Side-chain edits in a minibinder against a hemerythrin-like protein

The target is a hemerythrin-like domain-containing protein from Rhodospirillales.

Target sequence: MSYVRWTPAMSVGEPRLDRDHRVLIGLINRVESARDTTVAGGGTRHDVLADVLATLIAYTVFHFGREEQVMAACGYPDLDVHRDEHEALTAEVRALAERFAADPLAIPLDDVLAFLRDWLSHHILLQDMAYRDVVNRQPEAAAAAAAAYGDFDFAAAALAASEPELEDAS

Starting binder: NIYNLFQRFLEEEFGSAEALIRYAKSTSPEEAEDLARRYLLENGVTDPDEHQKFYDAWVAAVRLAARQ

Co-folded model of the target and the binder:
């Protein structure tokens, strides 16, 4: 298994949305890094996965809210369809987190990683590409909406805990 | 939006990263959830979706802080 890498093909043309996607990639890569950590029989790997899933849910919901505000400000005509896609994606990651909480030993790490990679790739490479052209035709409206949505102050907690690359511009 | 309220929650209840870390290391999941619920109710938040967004952010913050 290898880390997910950001590529220019993933860009949706709005820098704050692209940074959000990089944060999501970084969270998934923390699960891959946990595979490389030797875990005594005491559940350290499960603690990392639980923390990543909690953070992933919170950041995903925040990011989807920002995307929806950007799409609305740019007049994206299929916003309601995209909102439904966001609800489905959120439900999937919540269901994974619930299954993990109920029985951490029932879900192999490789299956969690495969799900998260497919989940992220489906959203960025397929669903978000649908709005890219509309957003790129209205870069000032997109930027204003993304900025006005605000920042998620995960960065303060994350700076206390981990590396700067997980910090987004505030 | 609810994330602005979350920032204010952290400032009012803790004031610093160090205070949040101390709380996170000593709290239980039930205690932490109750704190968030009381704050949301005191601030007039009634929308279940807004409650869930706040709770998600809070759970993540407590877990990250406890690992310090």
């Amino acid at each position: 298994m290898s880390y997910v890498r950001w590529t220019p093909a993933m860009s949706v043309g709005e820098p704050r949305l692209d940074r959000d996607h990089r944060v999501l990639i970084g969270l998934i890569n923390r699960v891959e890094s946990a595979r490389d950590t030797t875990v005594a029989g005491g559940g350290t790997r499960h603690d990392v996965l639980a923390d990543v899933l909690a953070t992933l849910i919170a950041y995903t919901v925040f990011h989807f809210g920002r995307e929806e505000q950007v799409m609305a400000a740019c007049g994206y005509p299929d916003l309601d369809v995209h909102r439904d896609e966001h609800e489905a994606l959120t439900a999937e990651v919540r269901a994974l987190a619930e299954r993990f909480a109920a029985d951490p030993l029932a879900i192999p790490l490789d299956d969690v990683l495969a799900f998260l990679r497919d989940w992220l790739s489906h959203h960025i490479l397929l669903q978000d590409m649908a709005y890219r052209d509309v957003v790129n035709r209205q870069p000032e409206a997109a930027a204003a909406a993304a900025a006005a949505y605000g920042d998620f102050d995960f960065a303060a907690a994350a700076l206390a805990a981990s590396e700067p690359e997980l910090e987004d511009a505030s | 939006n609810i994330y602005n309220l979350f920032q204010r929650f952290l400032e009012e209840e803790f004031g610093s990263a160090e205070a949040l870390i101390r709380y996170a290391k000593s709290t239980s999941p039930e205690e932490a959830e109750d704190l968030a619920r009381r704050y949301l109710l005191e601030n007039g938040v009634t929308d279940p979706d807004e409650h869930q967004k706040f709770y998600d952010a809070w759970v993540a913050a407590v877990r990250l802080a406890a690992r310090q």

Every structure and binding outcome described here is computed rather than measured.

1. We begin with Q52R, K53R and A57S, all in the binder's fourth helix. The original residues rest against target R94, V61 and F152, respectively. Predicted affinity decreases sharply, and the starting binder remains our working design. The variant has no reliable placement on the target. An arginine facing R94 may be repelled, and serine may suit the F152 ring poorly.

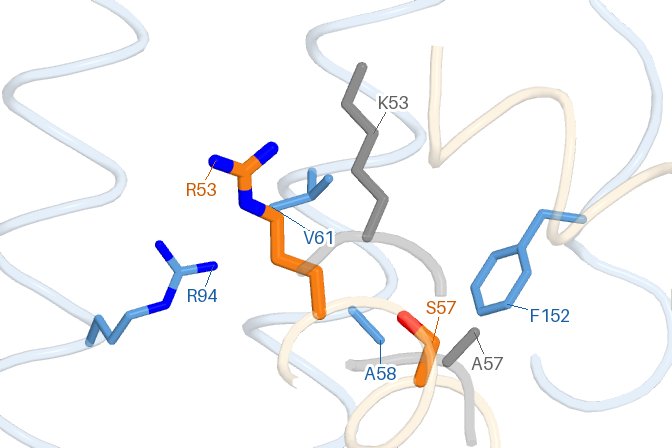
K53R and A57S near target V61, R94 and F152, with old side chains gray, new ones orange and target residues blue. The close-ups each come from a single predicted structure, whose polar contacts are dashed; only those that persist from model to model count as bonds in the text.

2. Next come F6I, Q52H and R63Y. F6, in the first helix, touches target F152, Q52 touches target R94, and R63 lies against target A50 and forms a salt bridge with D51. This variant underperforms badly in silico and is dropped. No dependable complex emerges, so we cannot tell which lost interaction matters.

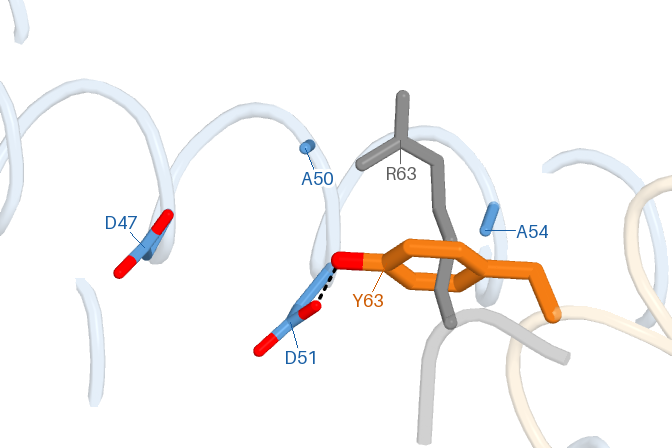
R63Y beside target D47, A50, D51 and A54.

3. Now consider Q7K, A57Y and R63I. Q7 only grazes target D153, A57 touches target F152, and R63 pairs with target D51. Predicted binding is improved, and all three edits enter the working design. The binder shifts, and Y57 packs against target A58, V61, F62 and F152 while hydrogen bonding to the F62 backbone. Binder Y3 trades its own bond to that backbone for one to the backbone of target D153. K7 still only grazes D153, and I63 touches D51 without a salt bridge. Filling a hydrophobic patch with a ring plausibly drives the gain, though this variant does not isolate it.

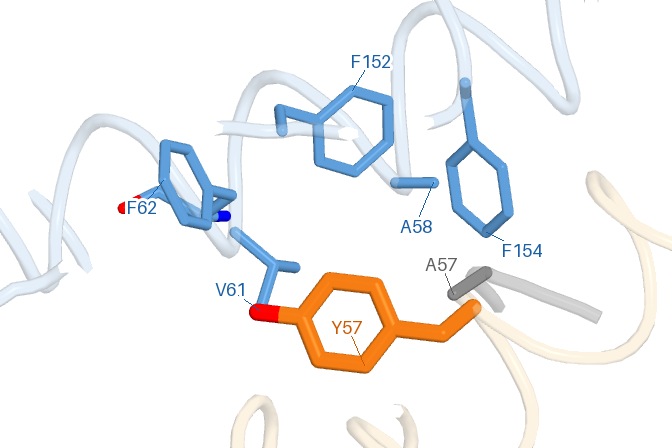
A57Y among target A58, V61, F62 and F152.

4. N1L and A61H change the binder's first residue, which lies against target Y149, and a fourth-helix alanine touching target F154. The pair is expected to hurt, and we keep neither. In a shifted pose, L1 merely brushes target Q69 and H61 meets target F152. Losing the Y149 contact may be costly, or histidine may be too polar for these aromatic neighbors.

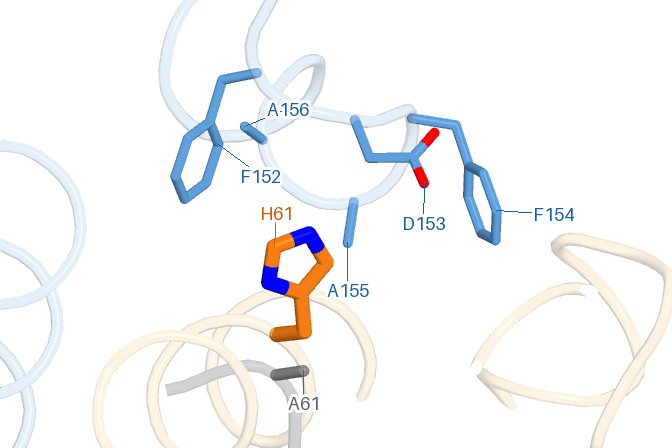
A61H near target F152, F154 and A156.

5. With E33R and A61W, we replace a third-helix glutamate that has no steady target contact and the same alanine beside target F154. The result is computed to be favorable, and both edits carry forward. W61 packs against target F152 and A156, while R33 makes no lasting contact. The broad indole probably covers this nonpolar loop surface better than alanine or histidine, although R33 could contribute indirectly.

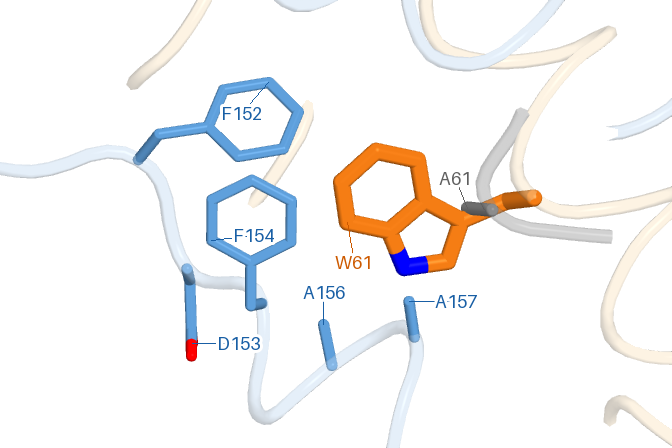
A61W near target F152, F154 and A156.

6. N1Q and Y3R alter the binder's N-terminal end. N1 touches target Y149 and hydrogen bonds to its backbone; Y3 lies against target F62 and F152 and bonds to the D153 backbone. Predicted binding is greatly reduced, so the working design stands. The binder adopts a different pose, with Q1 disengaged and R3 touching target V61 and forming salt bridges with E68 and E87. These new charge pairs apparently cannot replace the original aromatic packing and backbone bonds.

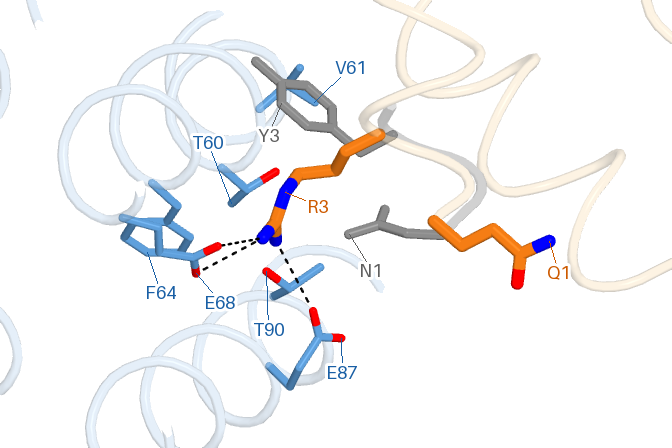
Y3R and N1Q near target V61, E68 and E87, with the old binder laid onto the new pose.

7. Take Q52E, Y57L and W61A together. Q52 touches target R94, Y57 covers the patch around target F62, and W61 contacts target F152 and A156. Predicted affinity decreases steeply, and the edits are discarded. The pose shifts and E52 gains a salt bridge with R94, but L57 reaches only target A58 and V61, and A61 holds no steady contact. Removing both rings probably costs far more than the charge pair returns.

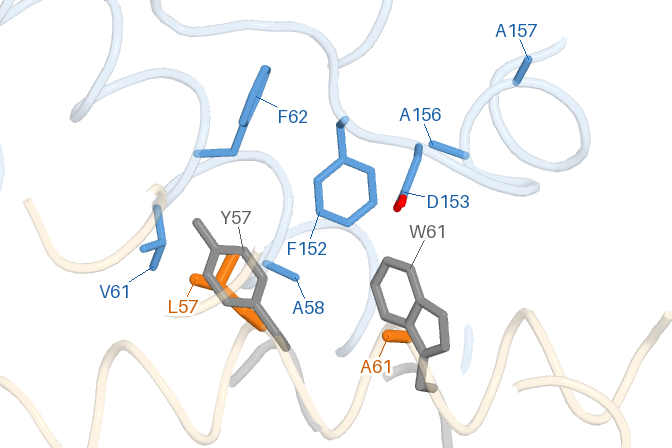
Y57L and W61A facing target A58, V61, F62, F152 and A156.

8. Y3F and Y57W exchange two tyrosines for other aromatics. Both tyrosines touch target F62 and F152, and each hydrogen bonds to the target backbone. The variant underperforms in silico, so both tyrosines stay. With the binder shifted, F3 contacts target F62, Y149, D151 and F152 but loses the bond to D153. W57 bonds to the backbone of target A58 instead of F62 and no longer reaches F152. Ring shape and hydroxyl placement seem to matter beyond aromatic character alone.

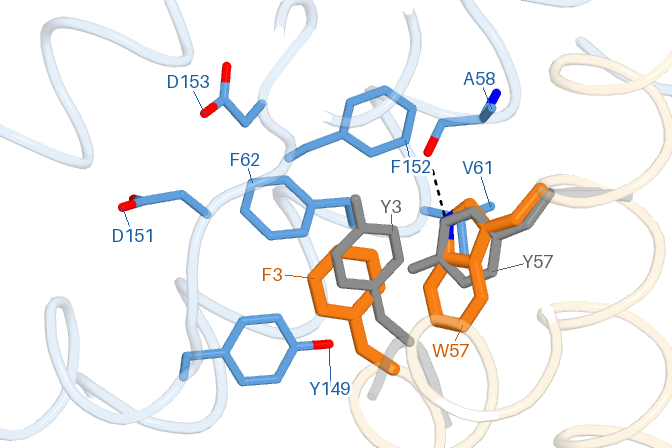
Y57W and Y3F near target A58, F62, Y149, F152 and D153.

9. Near the binder's C-terminus, we look at I63T and R67Y. Both original residues touch target D51, R67 through a salt bridge. The combination is computed to be unfavorable and is set aside. T63 now contacts target A50, and Y67 contacts target D47. A neutral ring cannot complement these aspartates as arginine does, which may explain the decline.

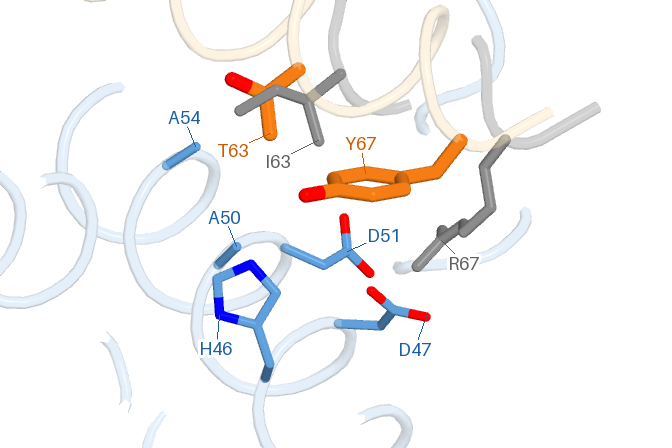
R67Y and I63T beside target D47, A50 and D51.

10. I21L, D56W and L64H span two helices. I21, in the second, has no steady target contact. In the fourth, D56 touches target I57 and V61 and forms a salt bridge with R94, while L64 touches target D51. These edits are expected to hurt severely, and none is retained. The model finds no convincing pose. Replacing a compact acid with a bulky neutral ring opposite R94 is one plausible cause.

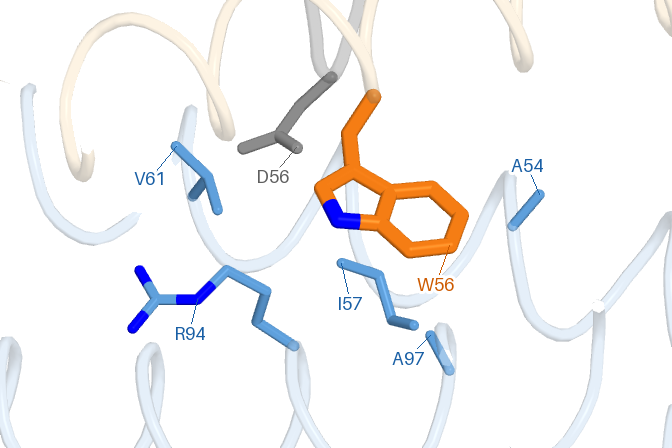
D56W near target I57, V61 and R94.

11. In K53A and L64M, the outgoing lysine rests on target V61 and the leucine on target D51. Predicted binding is reduced, leaving the working design as it is. The binder shifts: A53 scarcely reaches V61, M64 moves to target A54, and Q52 loses target R94, while I63 and R67 find new neighbors. Lysine's long hydrocarbon stem may supply packing that alanine cannot.

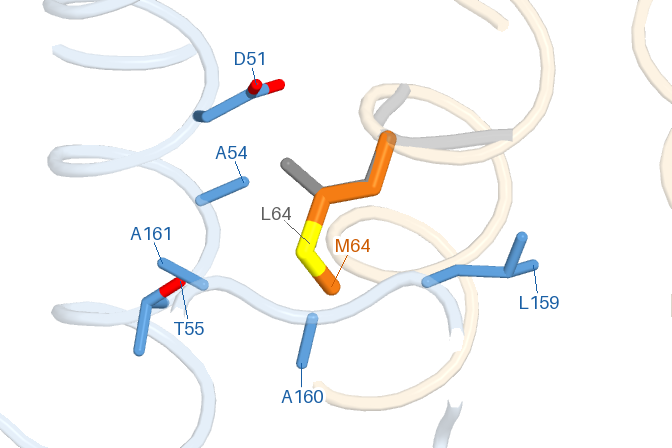
L64M near target D51, A54 and T55, with the old binder laid onto the new pose.

12. I21F and D56Y revisit the isoleucine without a target partner and the aspartate paired with target R94. Predicted affinity decreases drastically, and we keep neither edit. Once more, no trustworthy pose accompanies a ring at binder position 56. That points toward the lost salt bridge, but position 21 changes in both variants, so disturbed packing within the binder is also possible.

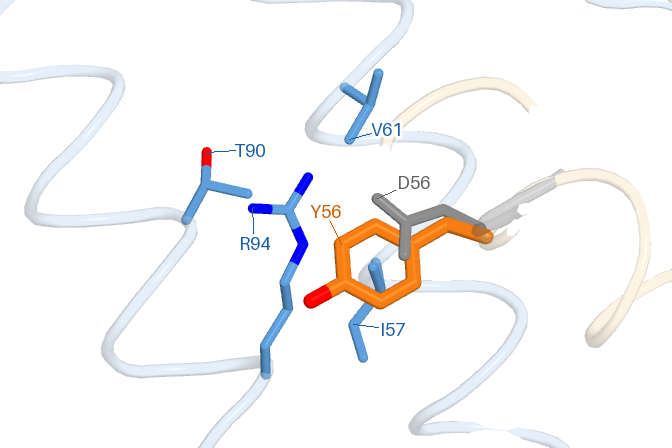
D56Y near target I57, V61 and R94, with the variant laid onto the earlier pose.

13. N4R and L35F replace residues in the first and third helices, neither in steady contact with the target. This variant outperforms the working design in silico and takes its place. R4 hydrogen bonds to the backbone of target A148, and binder K7 now forms a salt bridge with target D153. F35 makes no lasting target contact. Arginine's reach likely helps fasten the first helix, though F35 may act through the fold.

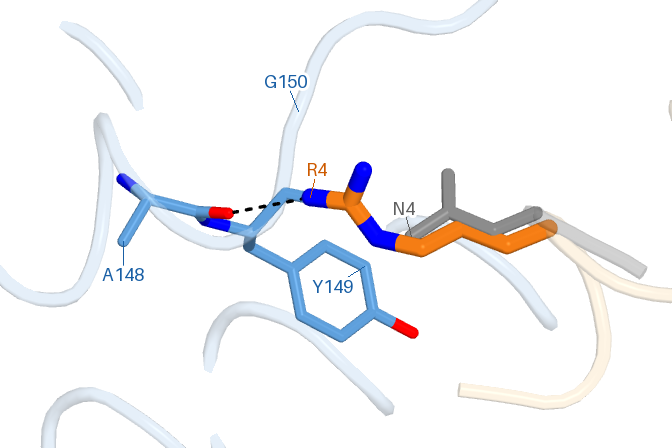
N4R beside target A148, Y149 and G150.

14. R22D, in the second helix, and W58F, in the fourth, also replace residues without stable target contacts. The pair is computed to be unfavorable and is not carried forward. Neither new residue engages the target, so the contacts offer no explanation. The charge reversal or the smaller ring might unsettle the binder itself.

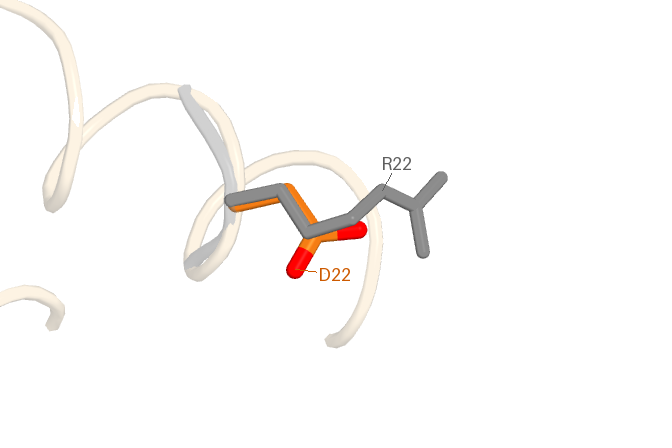
R22D, with the old binder laid onto the new pose and no target residue close enough to draw.

15. R4T and K53F replace the arginine bonded to the backbone of target A148 and the lysine lying on target V61. Predicted binding is strongly reduced, and both original residues stay. The complex cannot be modelled with confidence. Threonine is probably too short to reach A148, and a rigid ring may fit poorly where lysine can bend.

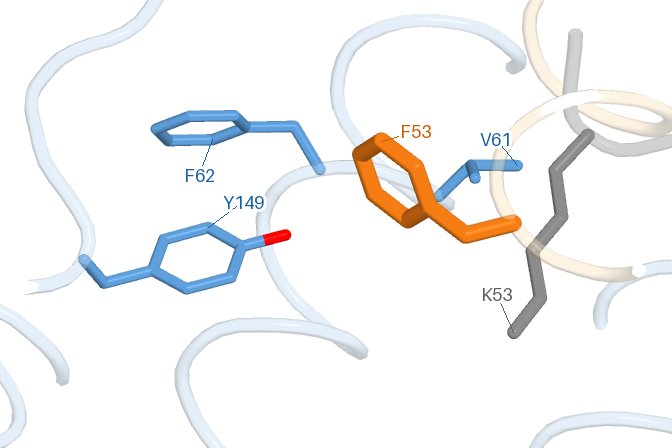
K53F near target V61, F62 and Y149.

16. Consider A17V, D56E and A60P. A17, in the second helix, has no steady target contact, D56 pairs with target R94, and A60 sits against target A54. The variant underperforms by a wide margin in silico and is dropped. It yields no credible pose. Proline probably disrupts the fourth helix, so we cannot judge whether glutamate, which preserves the charge, would be tolerated alone.

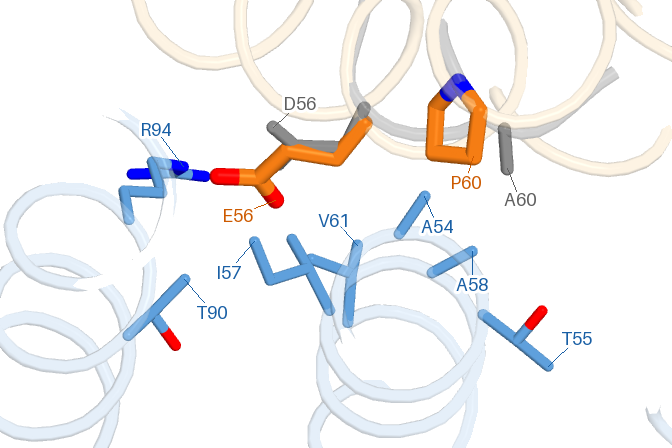
D56E and A60P near target A54, I57 and R94, with the variant laid onto the earlier pose.

17. Y3F and Y57A change the two tyrosines that touch target F62 and F152 and bond to the target backbone. Predicted affinity decreases sharply, and the working design is retained. No reliable binding arrangement is found. Y3F has a milder outcome alongside Y57W in variant 8, which suggests that losing the ring at 57 is the larger cost, although the backgrounds differ.

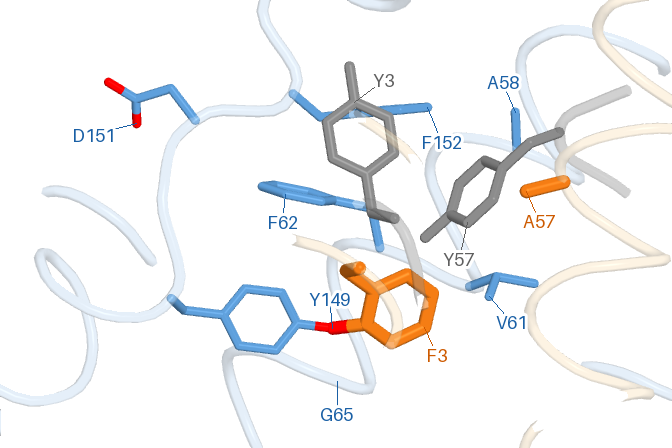
Y3F and Y57A near target A58, V61, F62 and F152.

The best design overall is variant 13, which carries N4R, Q7K, E33R, L35F, A57Y, A61W and R63I. It far outperforms the starting binder in silico, and its interface is predicted with confidence.

Final binder: NIYRLFKRFLEEEFGSAEALIRYAKSTSPEEARDFARRYLLENGVTDPDEHQKFYDYWVAWVILAARQ

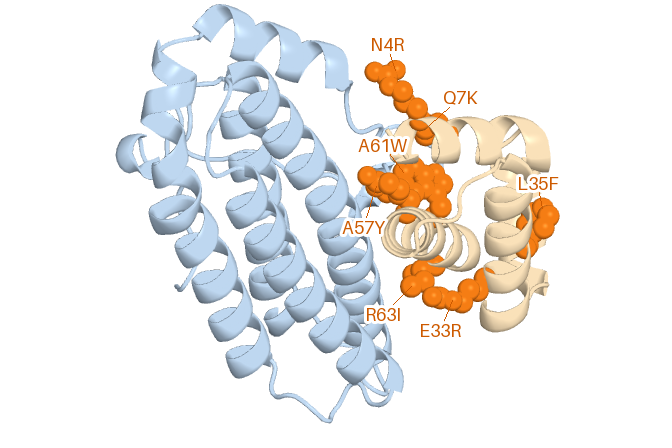
The final complex, with the target pale blue, the binder pale orange and side chains that differ from the start as orange spheres.

So what does this target want? The predictions favor aromatic side chains gathered around target F152: tyrosines at binder positions 3 and 57, which also touch target F62 and bond to the backbone, and tryptophan at 61, which extends to target A156 and L159.

Around that core, they favor long basic residues at binder positions 4 and 7, reaching the target's A148 backbone and D153, and asparagine at 1 against target Y149. Along the fourth helix, they support keeping Q52 and the acidic D56 opposite target R94, K53 on target V61, a small A60 against target A54, and L64 and the basic R67 at target D51, with R67 also pairing with D47.

The predictions argue against shrinking the core rings, putting rings at binder position 53 or 56, and placing proline in the fourth helix. Even residues away from the interface deserve care. Because every variant combines edits, these preferences at individual positions remain inferences.